# A minibinder across the strands and helices of a YlqD family protein

The surface covered by the binder ran from a set of strands onto a neighbouring helix of a YlqD family protein from Desulfitobacteriaceae. Hydrophobic side chains lay at its centre, with polar and charged ones toward the edges. The binder was a helical protein of 74 residues. All structures and effects on binding described here, however plausible, were computed and not measured.

Target sequence: MSSITIFRQILIKELITEGSKSNTTKQINKEINNVMDELKKFEDNKTKALTEASLRGSDQNQLDRFRQQFENNSSSYHLQRDELLQKLEAVSQFKIGEEIVLASVEGPYELQIGQTLQEATVAEIIIKDGIVVEIRNC

Starting binder: SSEEARRLLRRVLRALRREAERAGEEEARRLRRGARFVRSLLRVAGVLTRRSVFRALILNSNSPRFFRVLRRFA

Predicted complex (target, then binder):
């Protein structure tokens, strides 16, 4: 037998373009909107909870604990938004033409006598704007 | 170097697992998915550099907590 089937890792890489940066920017902005929508729901629930507690005659210590808990959780949403904004900035600094790994997947490969182990164990697929433009057998 | 890439990946993997234990269920699922991606990169760390790993993780971070972890290793 002169060959055997093995499984190897395949790197899926994205070639950075203006279009890919624009799409990534849209996806990050969508996540920011989701965080802000969740914050709004949280703030509406806060208002309802505080009103109900006040109407039941909760004392000032209980109301203060409720307020502090809500403020702590609200800070979490603002922190999340700020981190997403920082991610947006980091992505904006990617250079056109860079190849960035999107995934590592596993696939079959026919290993033949004479190949180096490195050639046989990793391949790369380069995606540009959704289209495979290059396949490398490292 | 590829040793720097492995070291970064291992440190990020540990941090993501810790964050997943503290997160709500939906974000924990996202963080565990991110951890699986990090493990997949560990299998090929020999062809990666620290810089290429870091940029890949930024692009593939799937939650604010994931990106916060990456910021610690910038």
């Amino acid at each position: 037998m002169s060959s055997i089937t093995i499984f190897r890792q395949i790197l899926i890489k994205e070639l950075i373009t203006e279009g890919s940066k624009s799409n990534t920017t849209k996806q990050i902005n969508k996540e920011i909107n989701n965080v802000m929508d969740e914050l709004k729901k949280f703030e509406d629930n806060k208002t309802k909870a505080l009103t109900e507690a006040s109407l039941r005659g909760s004392d000032q210590n209980q109301l203060d604990r409720f307020r502090q808990q809500f403020e702590n959780n609200s800070s979490s949403y603002h922190l999340q938004r700020d981190e997403l904004l920082q991610k947006l900035e980091a992505v904006s600094q990617f250079k056109i033409g860079e190849e960035i790994v999107l995934a590592s997947v596993e696939g079959p490969y026919e290993l033949q006598i004479g190949q180096t182990l490195q050639e046989a164990t990793v391949a790369e697929i380069i995606i540009k704007d959704g289209i495979v433009v290059e396949i490398r057998n490292c | 170097s590829s040793e720097e890439a492995r070291r970064l990946l291992r440190r990020v993997l540990r941090a993501l697992r810790r964050e997943a234990e503290r997160a709500g269920e939906e974000e924990a699922r996202r963080l565990r998915r991110g951890a699986r991606f990090v493990r997949s990169l560990l299998r090929v760390a020999g062809v990666l550099t620290r810089r290429s790993v870091f940029r890949a993780l930024i692009l593939n971070s799937n939650s604010p907590r994931f990106f916060r972890v990456l910021r610690r290793f910038a």

Each mutant was compared with the template, the best design at that point. Replacements were always in the binder, and the contact partners named for them belong to the target.

## Along the target helix

The first mutant changed serine 40 to glutamine and proline 64 to alanine. The serine had grazed Ser104, and the proline had rested on Gln80. Predicted binding was stronger, and this mutant became the template. Binder Gln40 remained peripheral, while Ala64 reached target Leu84 as well as Gln80, and binder Leu41 gained contact with Val101. Alanine may have suited the binder's fourth helix better, although neither replacement was tested alone.

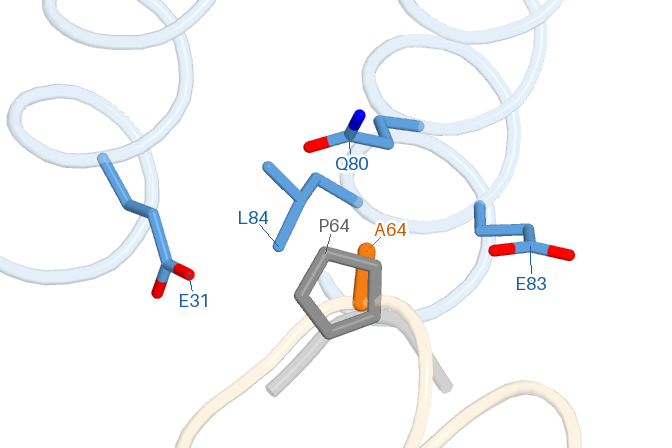
Proline 64 to alanine near Gln80, Glu83 and Leu84, with the old side chain gray, the new one orange and target residues blue. The close-ups each come from a single predicted structure, whose polar contacts are dashed; the text counts only contacts that most of the models share.

Serine 61 to threonine was then paired with the reversal of alanine 64 to proline. The serine had hydrogen-bonded to Lys87, and the alanine had met Gln80 and Leu84. The predicted effect was strongly negative. Threonine preserved the hydrogen bonding, but proline only brushed Gln80 and Glu83, suggesting a poorer fit against the target helix.

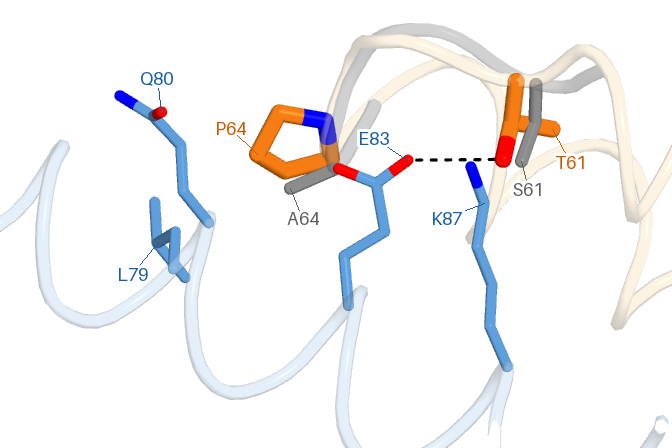
Alanine 64 to proline and serine 61 to threonine near target Gln80, Glu83 and Lys87, with the old binder overlaid on the new pose.

Another mutant combined phenylalanine 37 to isoleucine, leucine 48 to lysine and phenylalanine 67 to tyrosine. Binder Phe37 had contacted Leu102, Leu48 had skimmed Leu11 and Val101, and Phe67 had covered Glu83, Gln86 and Lys87. Predicted binding was far weaker. No reliable complex emerged, so contacts could not identify the cause.

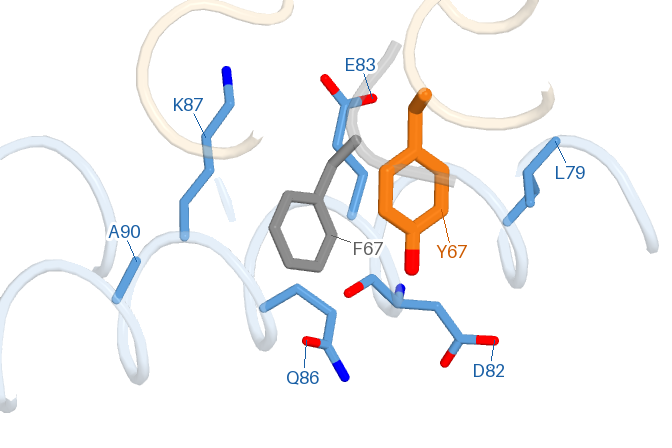
Phenylalanine 67 to tyrosine beside target Glu83, Gln86 and Lys87.

Arginine 43 to asparagine, alanine 56 to leucine, isoleucine 58 to methionine and arginine 71 to aspartate came together. Binder Arg43 had grazed Gln9, Ala56 had met Val101, Ile58 had met Phe94, and Arg71 had bonded to Glu83 and Gln86. The predicted effect was large and negative. The binder's placement became uncertain; crowding at position 56 or repulsion between the aspartate and target Glu83 may have contributed.

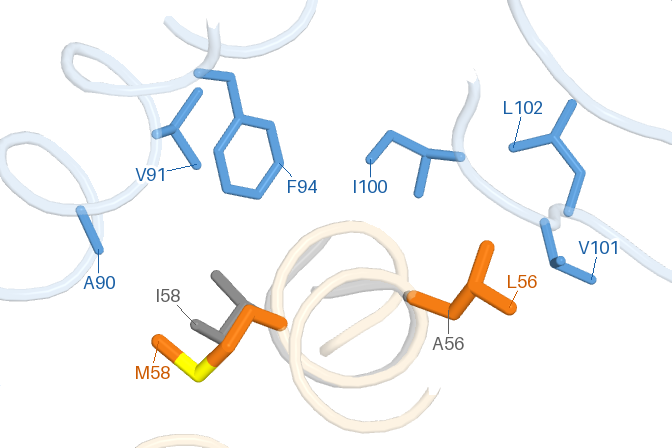
Alanine 56 to leucine and isoleucine 58 to methionine, overlaid on the earlier pose near target Phe94 and Val101.

## The central patch and its flanks

The next mutant carried serine 52 to glutamate, arginine 55 to lysine, asparagine 62 to aspartate and phenylalanine 67 to methionine. The serine had no lasting partner, and the asparagine had brushed Glu31. The arginine had touched Phe94 and formed a salt bridge with Glu98, while the phenylalanine had covered Glu83, Gln86 and Lys87. The predicted effect was positive, and all four replacements entered the template. Binder Lys55 kept arginine's contacts and added Ile100, Met67 rested on Lys87, and neither acidic residue made steady contact. Lysine plausibly combined charge pairing with better hydrophobic packing, though its share of the gain was unresolved.

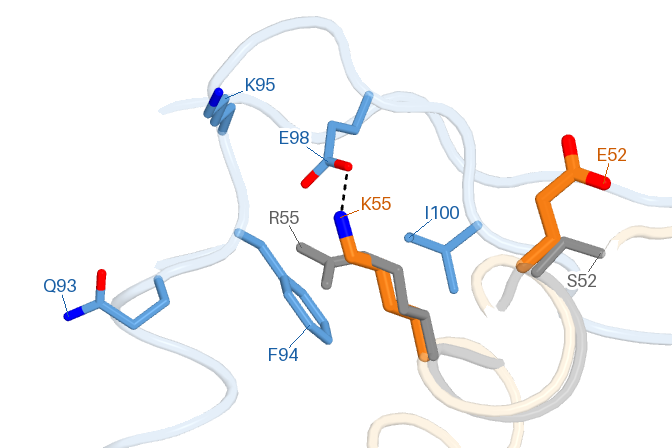
Arginine 55 to lysine and serine 52 to glutamate near target Phe94, Glu98 and Ile100.

Phenylalanine 37 to valine and glutamine 40 to alanine altered a ring lying on Leu102 and a side chain skimming Ala103 and Ser104. Predicted binding became much weaker. Valine found no steady partner, and binder Asn60 lost its hydrogen bond to the Val101 backbone. Valine was probably too short to reach the strand.

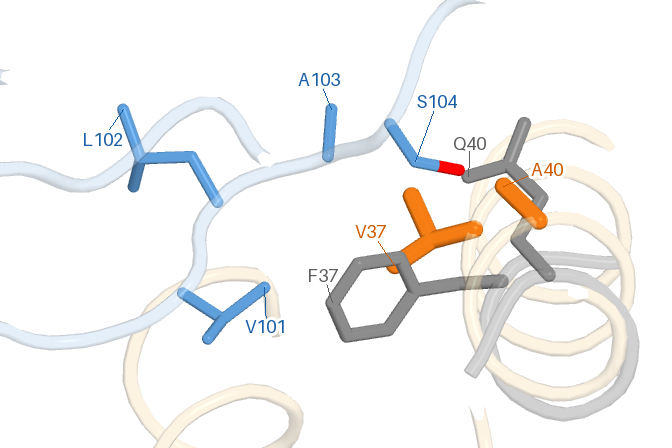
Phenylalanine 37 to valine and glutamine 40 to alanine beside target Leu102, Ala103 and Ser104.

Phenylalanine 37 to leucine accompanied asparagine 60 to glutamine and arginine 71 to glutamate. The original residues had engaged Leu102, the Val101 backbone and Gln86, respectively. This combination had a strongly negative predicted effect. No dependable pose was found, leaving the missing ring and the new negative charge near target Glu83 as possible causes.

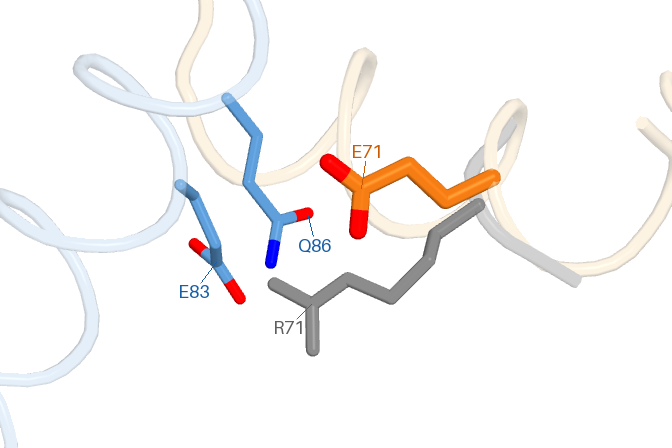
Arginine 71 to glutamate near target Glu83 and Gln86, overlaid on the earlier pose.

Lysine 55 to threonine was made with alanine 56 to valine. The lysine had spanned Phe94, Glu98 and Ile100, and the alanine had touched Val101. Predicted binding was far weaker. Threonine retained only Phe94, and although valine added Leu102, the binder shifted and its Arg30 lost a salt bridge with Glu31. A short, neutral residue at position 55 may have anchored it poorly.

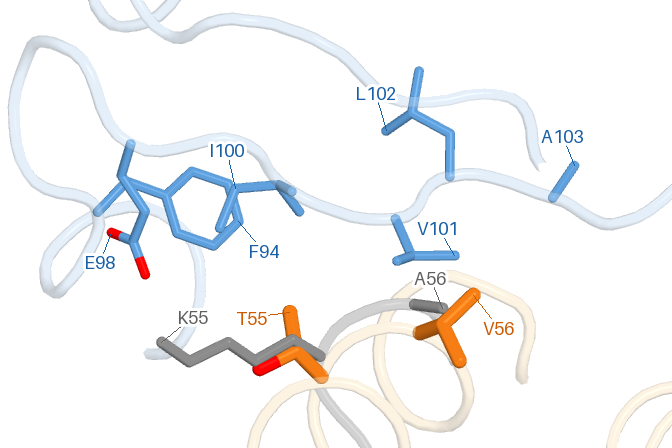
Lysine 55 to threonine and alanine 56 to valine near target Phe94, Glu98, Val101 and Leu102.

Leucine 41 to tryptophan, lysine 55 to valine and arginine 71 to asparagine followed. The leucine had met Val101, the lysine had paired with Glu98, and the arginine had bonded to Gln86. The result was much weaker predicted binding. Tryptophan spread over Val101, Ala103 and Ser104, and asparagine still bonded to Gln86, but valine reached only Phe94 and the pose moved. The added packing apparently could not offset the lost charge pairing.

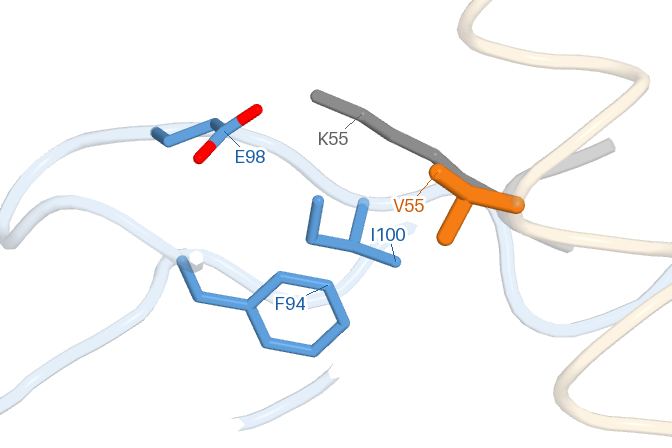
Lysine 55 to valine beside target Phe94, Glu98 and Ile100.

A further mutant joined phenylalanine 37 to alanine, leucine 41 to valine, leucine 59 to tyrosine and serine 61 to leucine. Their respective partners had been Leu102, Val101, Phe94 with Ile100, and Lys87. The predicted effect was sharply negative. The binder could not be placed with confidence, perhaps because it lost bulk against the strand while gaining it around the central patch.

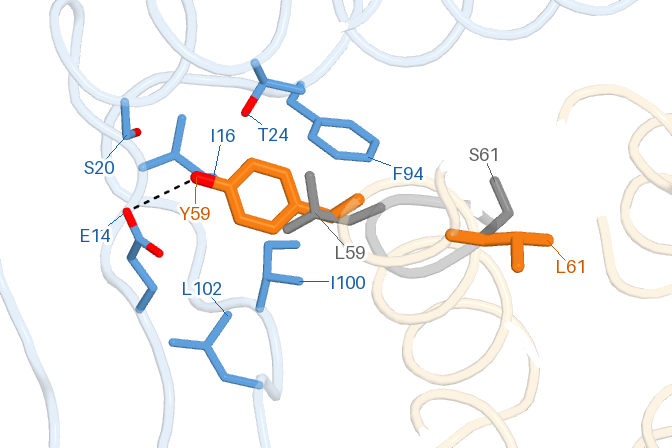
Leucine 59 to tyrosine and serine 61 to leucine with target Thr24, Phe94, Ile100 and Leu102.

## The strands and adjoining contacts

Glutamine 40 to tyrosine and valine 44 to phenylalanine introduced rings opposite the strands. The glutamine had grazed Ala103 and Ser104, and the valine had sat against Gln9 and Leu11. Predicted binding was much weaker. No trustworthy pose resulted, possibly because the rings lacked room.

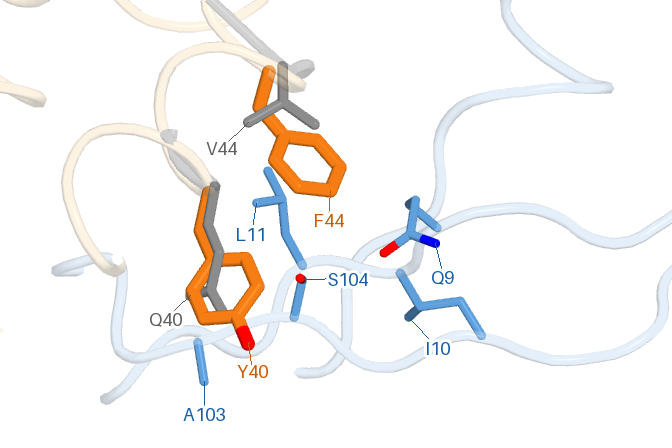
Valine 44 to phenylalanine and glutamine 40 to tyrosine near target Gln9, Leu11 and Ser104.

Isoleucine 58 to tryptophan and leucine 59 to valine changed neighbours that shared Phe94, the former also touching Ala90 and the latter Ile100. Their predicted effect was strongly negative. Tryptophan kept only Ala90, whereas valine retained its partners and gained a backbone hydrogen bond to Lys87. Binder Arg30 also lost its salt bridge. The large indole may have fitted the patch poorly.

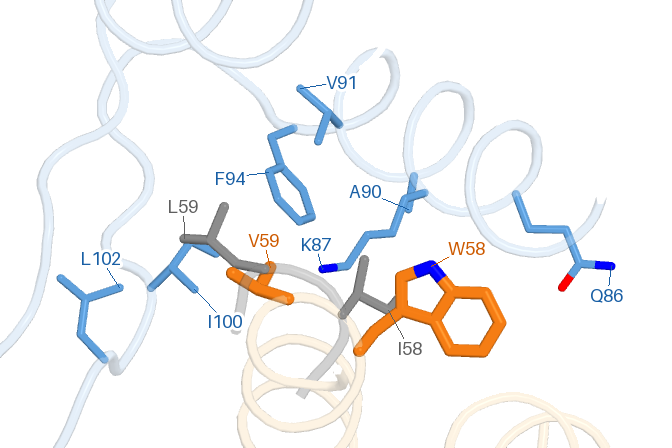
Leucine 59 to valine and isoleucine 58 to tryptophan near target Lys87, Ala90, Phe94 and Ile100.

Valine 44 to isoleucine, alanine 64 to asparagine and methionine 67 to glutamate were tried together. The valine had contacted Gln9 and Leu11, the alanine Gln80, and the methionine Lys87. Far weaker binding was predicted. Without a reliable pose, crowding at the strands and repulsion from target Glu83 remained conjectures.

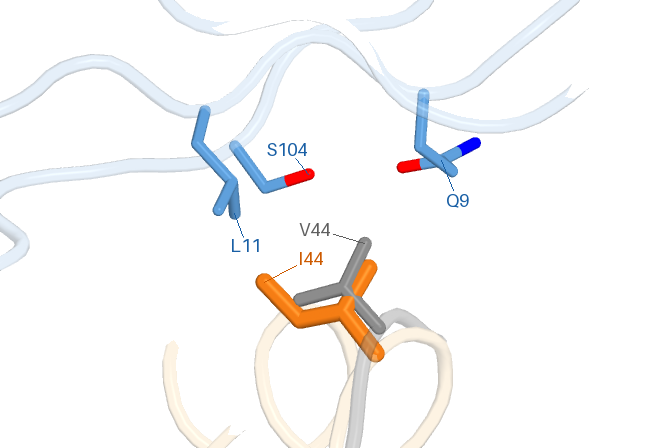
Valine 44 to isoleucine beside target Gln9, Leu11 and Ser104.

In a binder loop, valine 47 to isoleucine was coupled with leucine 48 to threonine. The valine had leaned on Val122, and the leucine had lightly touched Leu11 and Val101. Predicted binding was weaker. Isoleucine met Leu11 instead of Val122, and threonine had no steady partner, suggesting that even modest hydrophobic contacts here were useful.

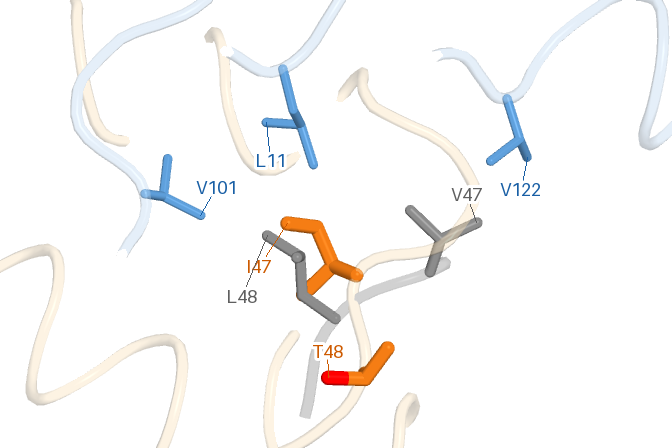
Valine 47 to isoleucine and leucine 48 to threonine near target Leu11, Val101 and Val122.

Valine 44 to isoleucine recurred with lysine 55 to glutamate, alanine 64 to arginine and methionine 67 to tyrosine. The valine had met Gln9 and Leu11, the lysine had paired with Glu98, and the other two had touched Gln80 and Lys87, respectively. The predicted effect was heavily negative. Isoleucine kept valine's partners, arginine hydrogen-bonded to Gln80, and tyrosine covered more of the helix, but the pose shifted. Binder Glu55 now lay close to target Glu98, making repulsion a likely contributor.

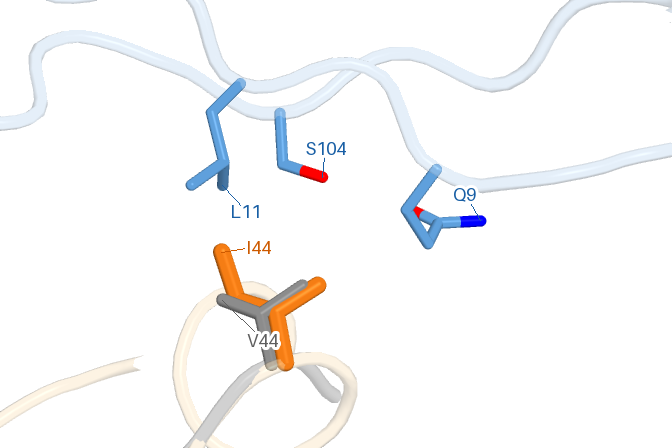
Valine 44 to isoleucine with target Gln9, Leu11 and Ser104.

Valine 44 to alanine was combined with asparagine 60 to lysine and arginine 71 to valine. Binder Val44 had contacted Gln9 and Leu11, while Asn60 and Arg71 had hydrogen-bonded to the Val101 backbone and Gln86, respectively. Stronger binding was predicted, and the mutant became the template. Binder Ala44 kept Gln9, Lys60 only grazed Leu102, and Val71 rested on Gln86. These sparser contacts did not explain the gain, although a smaller residue at position 44 may have eased the fit.

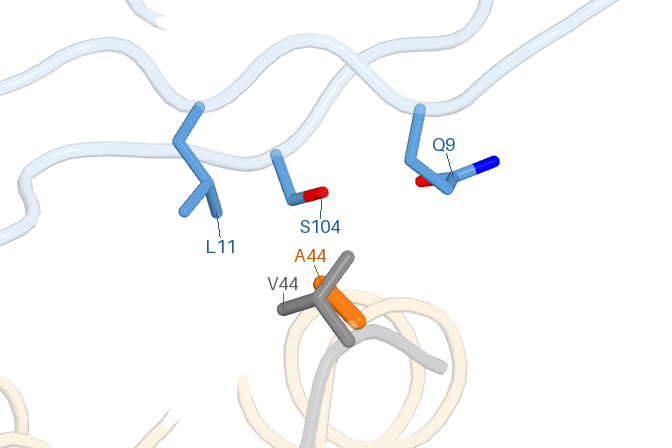
Valine 44 to alanine beside target Gln9, Leu11 and Ser104.

Phenylalanine 37 to glutamine, leucine 48 to alanine, leucine 59 to valine and alanine 64 to glycine were made on this template. Binder Phe37 had touched Leu102, Leu48 had brushed Leu11 and Val101, Leu59 had met Phe94 and Ile100, and Ala64 had met Gln80. Predicted binding was far weaker. No convincing complex formed, plausibly because hydrophobic surface was removed across the interface.

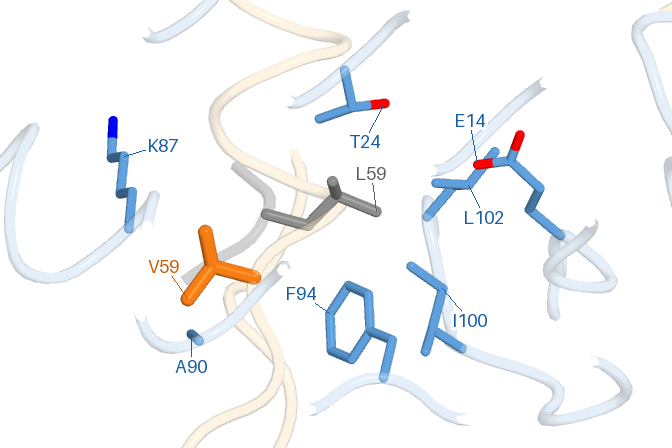
Leucine 59 to valine near target Phe94, Ile100 and Leu102.

## The whole interface

The best design carried valine 44 to alanine, asparagine 60 to lysine and arginine 71 to valine, together with the binder's earlier Gln40, Glu52, Lys55, Asp62, Ala64 and Met67. Its predicted binding was far stronger than that of the starting design, and its interface was modelled with confidence.

Final binder: SSEEARRLLRRVLRALRREAERAGEEEARRLRRGARFVRQLLRAAGVLTRREVFKALILKSDSARFMRVLVRFA

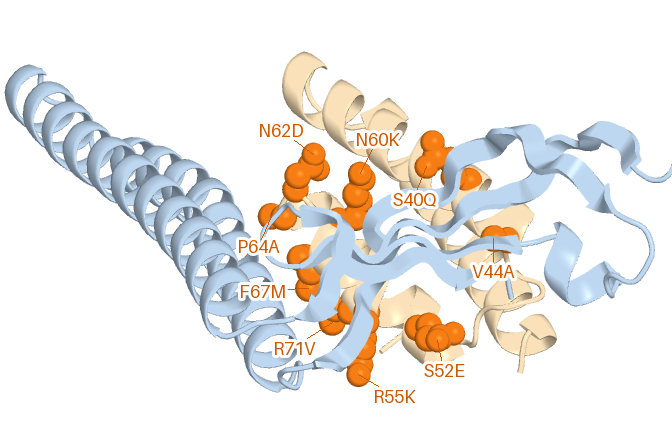
The final complex, with the target pale blue, the binder pale orange and side chains that differ from the start as orange spheres.

Because no replacement was tested alone, the preferences at each position remained inferences. At the centre, the predictions favored a long, positive side chain at binder position 55, pairing with target Glu98 while lying against Phe94 and Ile100. Beside it they favored a small Ala56 and aliphatic Ile58 and Leu59 on the binder. Against the strands they favored the ring of binder Phe37 on Leu102, a small residue at 44 facing Gln9, and hydrophobic Val47 and Leu48 in the binder loop. Along the target helix they favored binder Ser61 bonding through its backbone to Lys87, alanine at 64, and methionine and valine at 67 and 71, alongside the unvaried salt bridge from binder Arg68 to Glu83.

The hydrogen bonds from binder positions 60 and 71 appeared dispensable. The predictions disfavored mutants that removed the ring at 37 or the positive charge at 55, enlarged positions 44 or 56, put large aromatics at 58 or 59, or introduced acidic side chains at 67 or 71.